Client: My target is ribosomal RNA large subunit methyltransferase H from a Bacteroidia bacterium: MKVELLVIGKVKQGFVNEGIAEYEKRIKHFVKFKINRLPSPKIKSKDEIQIVNAESLKLLSQIDKQDNLILLEIGGKSYNTLQFSKFIDKNINGFGGKTIFLIGGAYGVSDELKKRANHKISMSEFTFTHDMAQLILLEQLYRGYTVLNKIPYHH

The starting antibody Fv is: VH: QVQLVQSGAEVKKPGASVKVSCKASGYTFTRHHMSWVRQAPGQGLEWMGWILPQIDKTSYNQKLQGRVTMTTDTSTSTAYMELRSLRSDDTAVYYCARLSKEYYASFDYWGQGTLVTVSS VL: DIVMTQSPDSLAVSLGERATINCKSSQSLGEGLLAFLLFTWYQQKPGQPPKLLIYWASFRASGVPDRFSGSGSGTDFTLTISSLQAEDVAVYYCQSAHGKVLTFGQGTKLEIK

Here is the predicted structure of the unmutated complex.
């Protein structure tokens, strides 16, 4: 069983980078986990559609047919902490294969990636940058694992 | 450069409705929550609600008891706040304010404010 | 559900002196490293809309002088002005986010003594 965060581009803020590293470390105590960070595609256009398509092609190249793909998107299914811990148990622990959490770039992902997703989830009622999405996801994932393993963290 | 320009001052009688507009420019309108905040004379700030145009989702302050409706027109990048069944204690300056993505759940740009006076 | 309570309601401080404003939430805003992301300070001068001052509890917004600082965690947050200037006369508001709701404190009026 493996869990992966698949993202594109660098995290620019030092505080956010430090938070990501801390929660990555904590998550690794519960599950085999890594961050697969792809470099941004080199394209000349500033057209959002062209950027989204180039990014989505790179992301798709990292996803095998049998992988369990969880897409983070606005409008995806929302979970409270207990519901998310049950989601982890059923859909990650119960799956047994490789699970990929995917965060798109600033402009989102292609329709092909949306159709490929096995699950679509939302982490917050508020919008945030691509960088912040990573930190929020890792904190929520860690929080879910602490509930499953009955470790004090969630109130 | 982000700008939020609101409609002009209004005078209303109790029981009427008011609809305040907020025209946005300088950013992708649909990808940011637009919130409304009011301030009665000499009083503090009161959050009224937000709308996210991208998915047409709203959240309202429950204390307004369903009297408020927030809408947008994405073709003109304009947000609207309608307050119904006006009372004298609804006299306030009404602000539109954008939620930042960079600063998460913080208002980074504000409109100039619209004075709504409800006179009995 | 969350109530944000500021103290004091008003404060008079001499020019060049330190001013301290406190804000307390009725519940913890969060745990771990992310608790700070949910807390904001605003400055409002007479006749003007509010202005973003401090985000993530302790980070100054663009253009905010370094005499302004924020601190705190859990339920207790503090705004400090290290050396009060005349242009700092304003009402200061804290704000939290919780779930899909945003909440302001009642405000603290800062005046020159």
């Amino acid at each position: 069983m493996k869990v992966e965060l698949l993202v594109i581009g660098k995290v620019k803020q030092g505080f956010v980078n430090e938070g990501i590293a801390e929660y990555e470390k904590r998550i690794k105590h519960f599950v085999k986990f890594k961050i697969n960070r792809l470099p941004s595609p080199k394209i000349k256009s500033k057209d959002e559609i062209q950027i989204v398509n180039a990014e989505s092609l790179k992301l798709l190249s990292q996803i095998d047919k049998q992988d369990n793909l969880i897409l983070l998107e606005i409008g995806g299914k929302s979970y409270n902490t207990l519901q998310f811990s049950k989601f982890i148990d059923k859909n990650i622990n119960g799956f047994g294969g490789k699970t990929i959490f995917l965060i798109g770039g600033a402009y989102g992902v292609s329709d092909e990636l949306k159709k490929r997703a096995n699950h679509k989830i939302s982490m917050s009622e508020f919008t945030f940058t691509h960088d912040m999405a990573q930190l929020i996801l890792l904190e929520q994932l860690y929080r879910g694992y602490t509930v499953l393993n009955k470790i004090p963290y969630h109130h | 450069q982000v700008q939020l320009v609101q409609s002009g001052a209004e005078v209303k009688k109790p029981g009427a409705s008011v609809k305040v507009s907020c025209k946005a420019s300088g950013y992708t309108f649909t990808r940011h929550h637009m919130s409304w905040v009011r301030q009665a004379p000499g009083q503090g700030l009161e959050w009224m609600g937000w709308i996210l145009p991208q998915i047409d989702k709203t959240s309202y302050n429950q204390k307004l008891q369903g009297r408020v409706t927030m809408t947008t027109d994405t073709s003109t990048s304009t947000a609207y706040m309608e307050l119904r069944s006006l009372r004298s204690d609804d006299t306030a300056v009404y602000y539109c304010a954008r939620l930042s993505k960079e600063y998460y759940a913080s208002f980074d740009y504000w409109g100039q404010g619209t004075l709504v006076t409800v006179s009995s | 559900d969350i109530v944000m309570t500021q103290s004091p309601d008003s404060l008079a401080v001499s020019l060049g002196e330190r001013a301290t404003i406190n804000c307390k939430s009725s519940q913890s805003l969060g745990e771990g490293l992310l608790a700070f992301l949910l807390f904001t300070w605003y400055q409002q001068k007479p006749g003007q809309p509010p202005k973003l001052l401090i985000y993530w509890a302790s980070f100054r917004a663009s253009g905010v002088p370094d005499r302004f600082s924020g601190s705190g965690s859990g339920t207790d947050f503090t705004l400090t002005i290290s050396s009060l200037q005349a242009e700092d006369v304003a009402v200061y508001y804290c704000q939290s986010a919780h779930g899909k709701v945003l909440t302001f404190g009642q405000g603290t009026k800062l005046e020159i003594k």

Where does it sit?

Consultant: Numbering each chain sequentially, it covers the target loop from Ser124 to Phe128 and the nearby helix bearing Met132 and Ile136. Heavy Trp50, Leu99, Tyr104 and Ala105 and light Leu102 surround target Phe126, while heavy Arg31 and Lys57 form salt bridges with target Glu48 and Glu125. All structures and effects here come from computation, not experiment.

Client: What does heavy Leu99Ile/Lys101Thr with light Leu38Asn/Ala57Ile do?

Consultant: Heavy Leu99 rests on target Phe126 and heavy Lys101 on target Thr127 and Phe128; neither light residue makes steady contact. The mutant is predicted to bind better and becomes the baseline. Ile99 keeps Phe126, while Thr101 retains only Thr127. Hydrogen bonds appear from heavy Thr28 to target Glu48 and light Glu31 to target Thr81. They may help, though no single replacement can take credit.

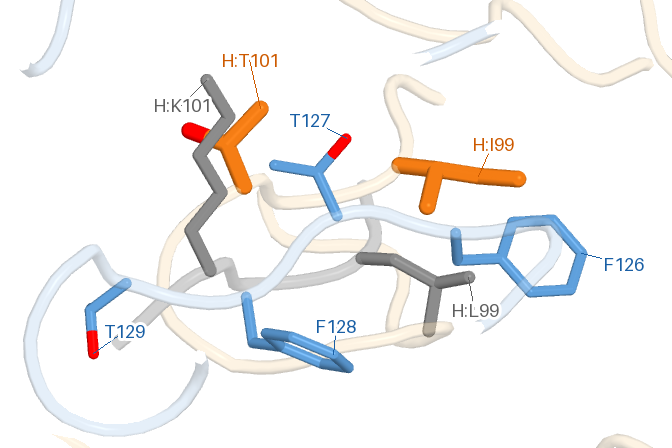
Heavy Lys101Thr/Leu99Ile beside target Phe126 to Thr129, with old side chains gray, new ones orange and target residues blue. In every panel, a dashed line is a polar contact in that particular model; some don't hold up in repeat predictions, and the text doesn't count them.

Client: And light Gly99Ile/Lys100His/Leu102Met?

Consultant: Gly99 grazes target Glu125 and Phe126, Lys100 lies against Glu125, and Leu102 against Phe126. Predicted affinity falls sharply, and no reliable pose emerges. Added bulk at the glycine or lost positive charge near the glutamate could be responsible.

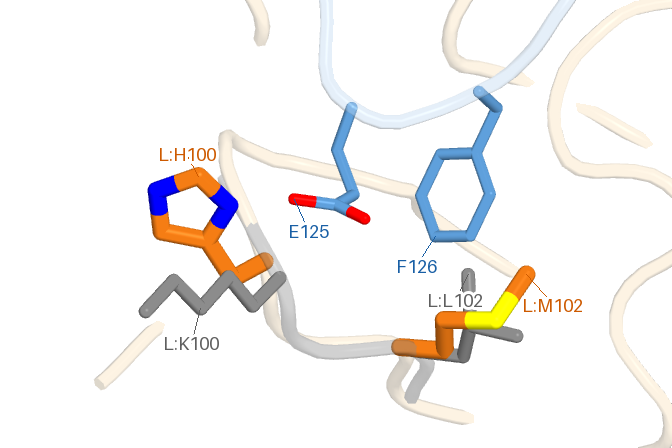
Light Lys100His/Leu102Met, laid onto the baseline pose, near target Glu125 and Phe126.

Client: What about heavy Ser100Lys with light Gly32Arg/Phe59Trp?

Consultant: Heavy Ser100 brushes target Thr127, light Gly32 skims target Glu139 and Arg143, and light Phe59 meets target Phe15. This is predicted to impair binding severely. The antibody's placement becomes uncertain; since every side chain grows, crowding is plausible.

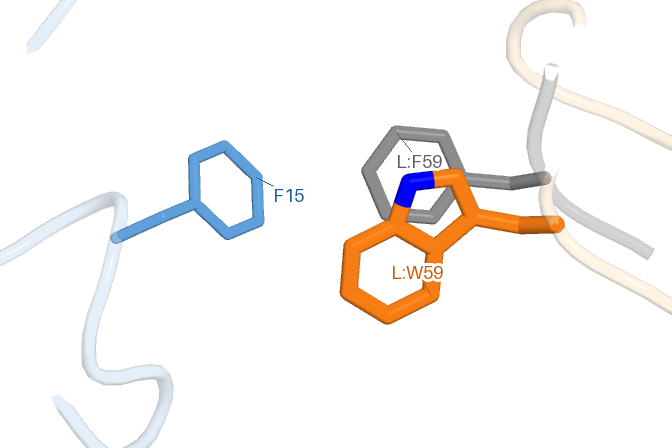
Light Phe59Trp beside target Phe15.

Client: How about heavy Leu52Lys/Ile99Val with light Leu37Gln?

Consultant: Heavy Leu52 covers target Ile74, heavy Ile99 target Phe126, and light Leu37 target Phe128 and Ile136. The combination is predicted to be very harmful, with no dependable pose. Lysine and glutamine probably suit these hydrophobic partners poorly.

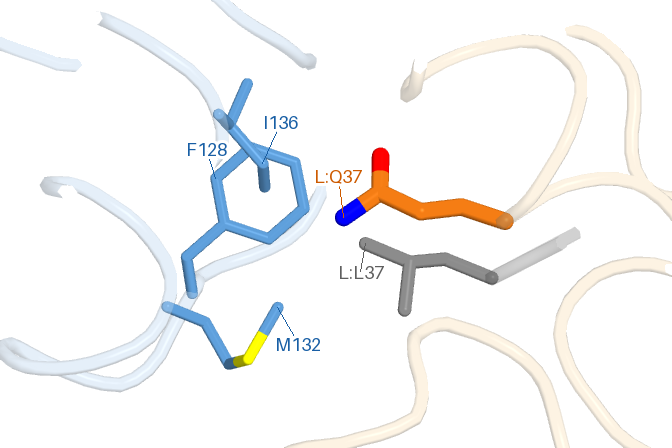
Light Leu37Gln near target Phe128, Met132 and Ile136.

Client: Suppose we take heavy Trp50Ala/Ala105Asn with light Leu33Val/Leu34Tyr?

Consultant: Both heavy residues contact target Phe126, with Trp50 also reaching Glu125. Light Leu33 lies along target Leu135, Ile136 and Glu139, and light Leu34 grazes the area around target Phe128. The mutant is predicted to bind far worse and cannot be placed reliably. Losing tryptophan's broad ring may uncover Phe126, among other possible causes.

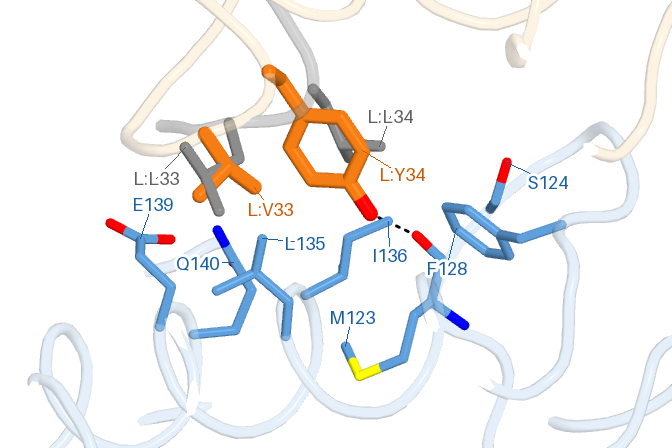
Light Leu33Val/Leu34Tyr near target Phe128, Leu135, Ile136 and Glu139.

Client: What happens with heavy Thr101Lys and light Asn38Arg/Val101Thr?

Consultant: Heavy Thr101 contacts target Thr127, while neither light residue steadily touches the target. Predicted affinity rises, making this the baseline. The restored heavy Lys101 keeps Thr127, light Thr101 brushes target Phe126, and light Arg38 still lacks steady contact. Heavy Tyr104 regains a hydrogen bond to target Ser124 and heavy Ile55 returns to target Ile74, although heavy Thr28 loses its bond. The benefit may be indirect.

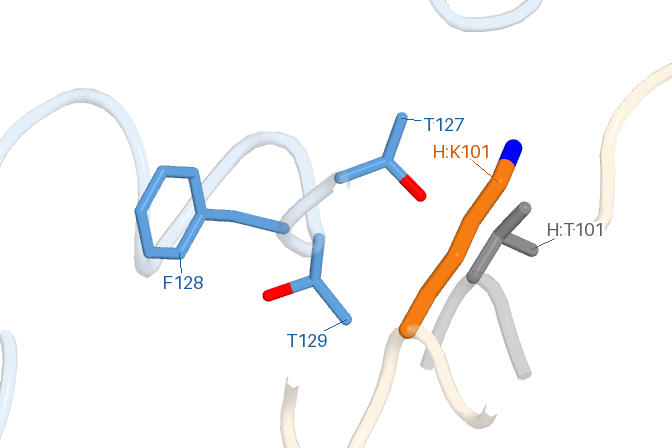
Heavy Thr101Lys beside target Thr127, Phe128 and Thr129.

Client: And heavy Ala105Leu with light Leu33Phe/Leu34Ile/Gly99Thr?

Consultant: Heavy Ala105 touches target Phe126, which light Gly99 grazes. Light Leu33 lies along the target's Ile136 helix, and light Leu34 contacts target Phe128 and Ile136. This is predicted to impair binding greatly. The pose shifts: Phe33 moves to target Phe15, Glu18, Gly19 and Glu22, Ile34 moves to target Glu139, and heavy Tyr104 leaves Phe126. The new shapes may not fit the original arrangement.

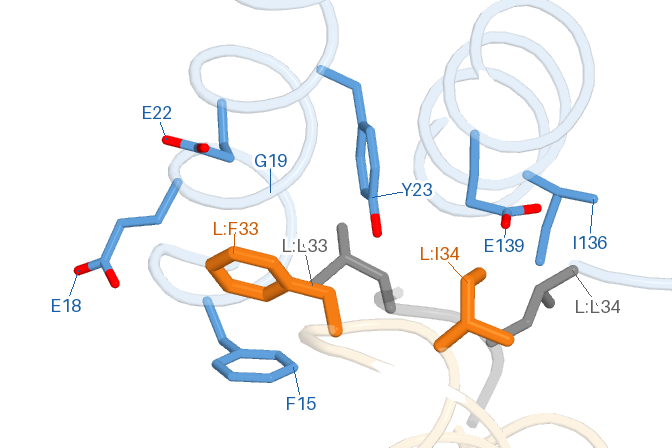
Light Leu33Phe/Leu34Ile, with the old binder laid onto the new pose, near target Phe15, Glu22, Ile136 and Glu139.

Client: What of heavy Arg31Lys/Lys101Asn/Tyr104Gln with light Thr101Ser?

Consultant: Heavy Arg31 pairs with target Glu48 and touches Tyr107, and heavy Lys101 meets target Thr127. Heavy Tyr104 bonds to target Ser124 and covers Phe126 and Phe128, while light Thr101 skims Phe126. Predicted affinity drops steeply. Lys31 bonds to the target's Ala106 backbone, Asn101 to target Thr127 and Thr129, and Gln104 to Ser124 and the Phe126 backbone. These hydrogen bonds may not repay the lost salt bridge and aromatic ring.

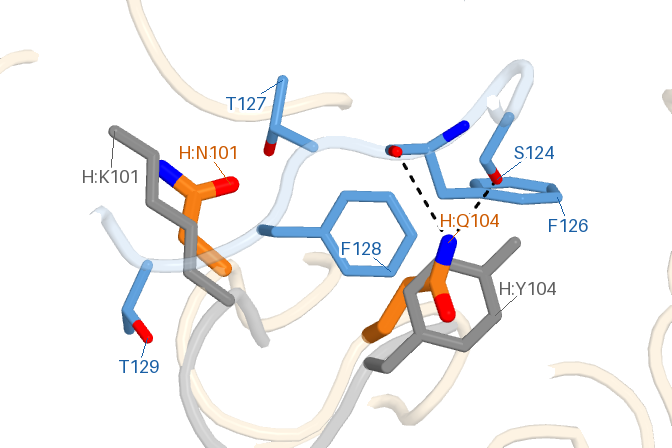
Heavy Tyr104Gln/Lys101Asn along target Ser124 and Phe126 to Thr129.

Client: How does heavy Ile99Ser/Tyr104Phe with light Lys100Pro/Leu102Ile fare?

Consultant: Light Lys100 touches target Glu125, the others all touch target Phe126, and heavy Tyr104 also bonds to target Ser124. The mutant is predicted to bind much worse, without a trustworthy pose. Phenylalanine lacks the bonding hydroxyl, serine offers little hydrophobic surface, and proline constrains the loop; any could matter.

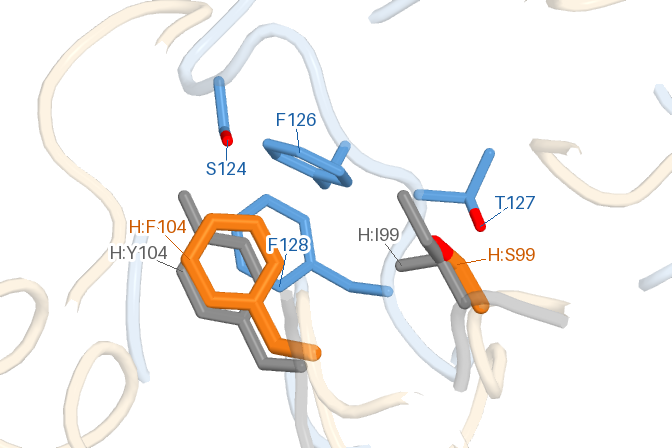
Heavy Tyr104Phe/Ile99Ser near target Ser124 and Phe126 to Phe128.

Client: And heavy Lys57Asn with light Leu34Tyr/Lys100Asn/Leu102Val?

Consultant: Both lysines contact target Glu125, the heavy one through a salt bridge. Light Leu34 meets target Phe128 and Ile136, and light Leu102 target Phe126. These replacements are predicted to be strongly harmful, leaving the pose unresolved. Removing the positive charges around Glu125 is a likely contributor.

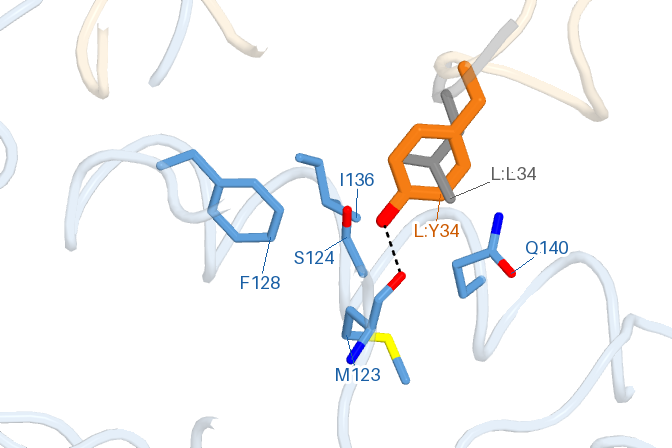
Light Leu34Tyr near target Met123, Phe128, Ile136 and Gln140.

Client: What about light Leu33Ile/Leu37Glu/Gly99Asn/Thr101Asn?

Consultant: Leu33 lies along the target's Ile136 helix, Leu37 covers target Phe128, Met132 and Ile136, and Gly99 and Thr101 brush target Phe126. Predicted affinity falls a long way, and no convincing pose is found. Glutamate against that hydrophobic patch would plausibly be costly.

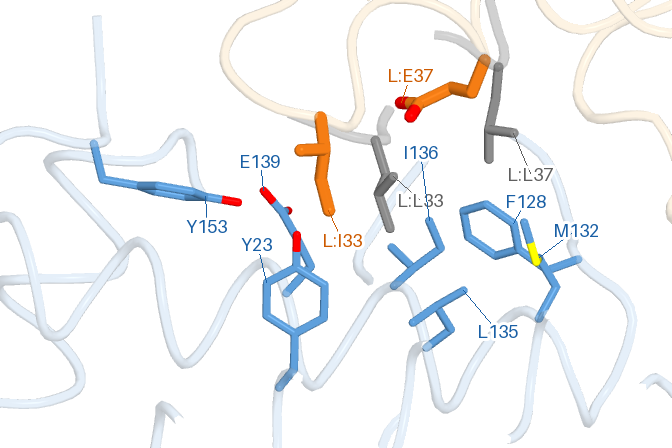
Light Leu33Ile/Leu37Glu, laid onto the baseline pose, near target Phe128, Met132, Leu135 and Ile136.

Client: And light Glu31Lys/Leu34Met/Leu37Glu/Thr101Ile?

Consultant: Glu31 bonds to target Thr81 and touches His154, both leucines meet target Phe128 and Ile136, and Thr101 skims target Phe126. The set is predicted to impair binding heavily. Lys31 loses the bond and lies against target His155, Met34 keeps only Ile136, and Glu37 hardly reaches target Met132 and Ile136. Thinner hydrophobic coverage probably contributes.

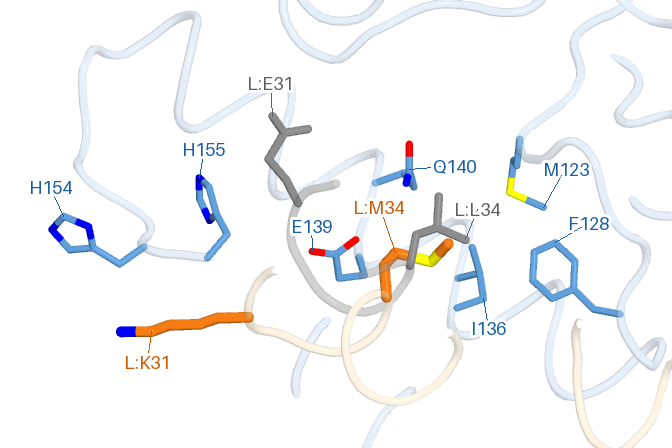
Light Leu34Met/Glu31Lys near target Phe128, Ile136, His154 and His155.

Client: What does heavy Lys57Phe/Tyr104Leu with light Leu33Met/Gly99Asp give?

Consultant: Heavy Lys57 pairs with target Glu125, which light Gly99 grazes. Heavy Tyr104 bonds to target Ser124, and light Leu33 lines the target's Ile136 helix. The mutant is predicted to bind far worse. Met33 keeps its partners and Leu104 still covers target Phe126 and Phe128, but the Ser124 bond and salt bridge vanish. Those losses may explain it, perhaps with repulsion between Asp99 and Glu125.

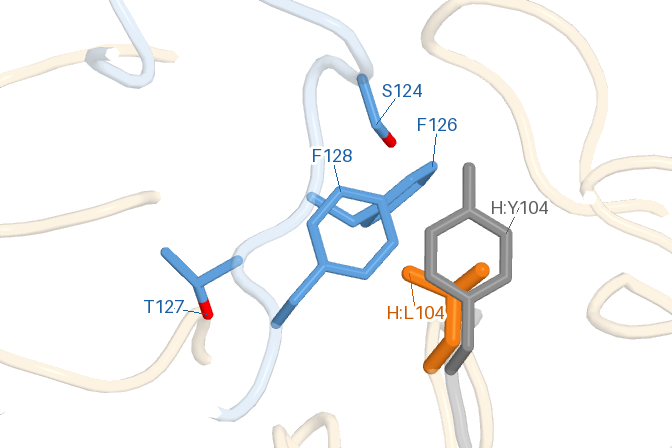
Heavy Tyr104Leu beside target Ser124 and Phe126 to Phe128.

Client: How about heavy Lys101Arg/Glu102Leu with light Ala97Ser/Leu102Phe?

Consultant: Heavy Lys101 and Glu102 contact target Thr127 and Thr129, respectively. Light Leu102 rests on target Phe126, which light Ala97 just reaches. Predicted affinity falls greatly. Arg101 adds hydrogen bonds to the backbone of target Phe128 and Thr129, and the replacements at heavy 102 and light 102 keep their partners. Light Leu34 and Leu37 lose Phe128, but the contacts do not clearly explain so large a decline.

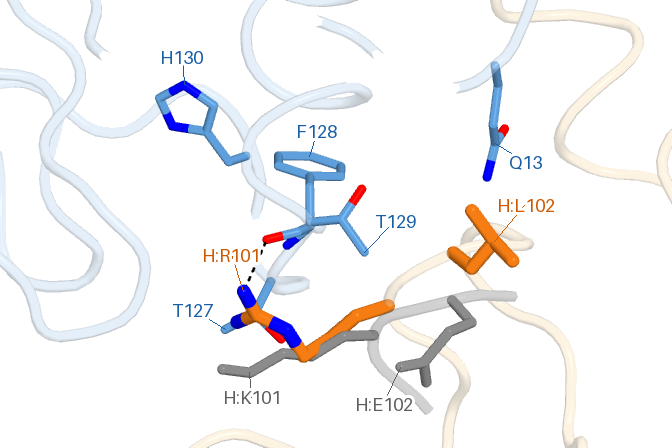
Heavy Lys101Arg/Glu102Leu near target Thr127 to His130.

Client: And heavy Ile99Leu/Ser100Val with light Thr101Ile/Leu102Thr?

Consultant: Heavy Ile99 and light Leu102 flank target Phe126, light Thr101 brushes it, and heavy Ser100 grazes target Thr127. This is predicted to be very harmful, and the placement is unreliable. Leucine at heavy 99 is compatible with the starting pose, so suspicion falls more on the others, such as the smaller, polar light Thr102.

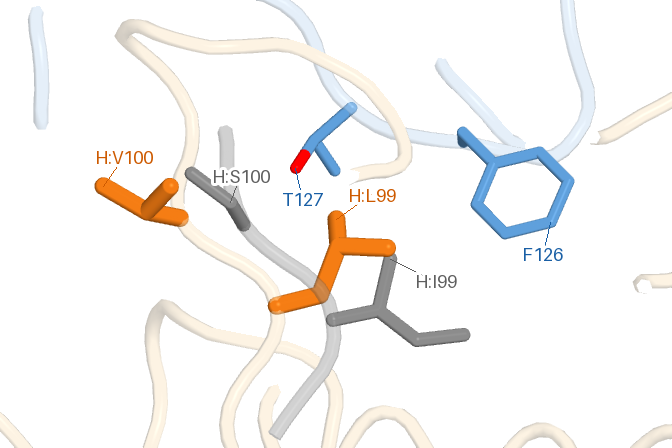
Heavy Ile99Leu/Ser100Val beside target Phe126 and Thr127.

Client: Which design comes out best?

Consultant: The one carrying heavy Leu99Ile and light Leu38Arg/Ala57Ile/Val101Thr relative to the start: VH: QVQLVQSGAEVKKPGASVKVSCKASGYTFTRHHMSWVRQAPGQGLEWMGWILPQIDKTSYNQKLQGRVTMTTDTSTSTAYMELRSLRSDDTAVYYCARISKEYYASFDYWGQGTLVTVSS VL: DIVMTQSPDSLAVSLGERATINCKSSQSLGEGLLAFLRFTWYQQKPGQPPKLLIYWISFRASGVPDRFSGSGSGTDFTLTISSLQAEDVAVYYCQSAHGKTLTFGQGTKLEIK

It is predicted to bind far better than the starting antibody, with moderate confidence in the interface. Only heavy Ile99 among these makes substantial target contact, so the gain may come from how the loops are supported.

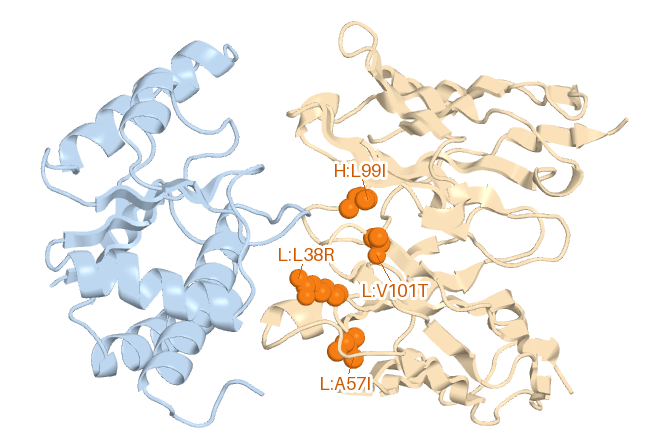
The final complex, with the target pale blue, the binder pale orange and side chains differing from the start as orange spheres.

Client: So what does this target want?

Consultant: The predictions favor a snug hydrophobic enclosure for target Phe126: heavy Trp50, Ile99 and Ala105 and light Leu102, plus heavy Tyr104, whose hydroxyl also reaches target Ser124. They favor leucines at light 33, 34 and 37 over the target's Phe128 and Ile136 patch, and aliphatic side chains at heavy 52 and 55 against target Ile74. Around the rim, they favor heavy Lys57 and light Lys100 by target Glu125, heavy Arg31 by target Glu48, and light Glu31 by target Thr81.

They disfavor polar side chains on the hydrophobic patches, removing those salt bridges, enlarging light Gly99, and trading hydrophobic coverage for extra hydrogen bonds. Because replacements always come in groups, each preference remains an inference.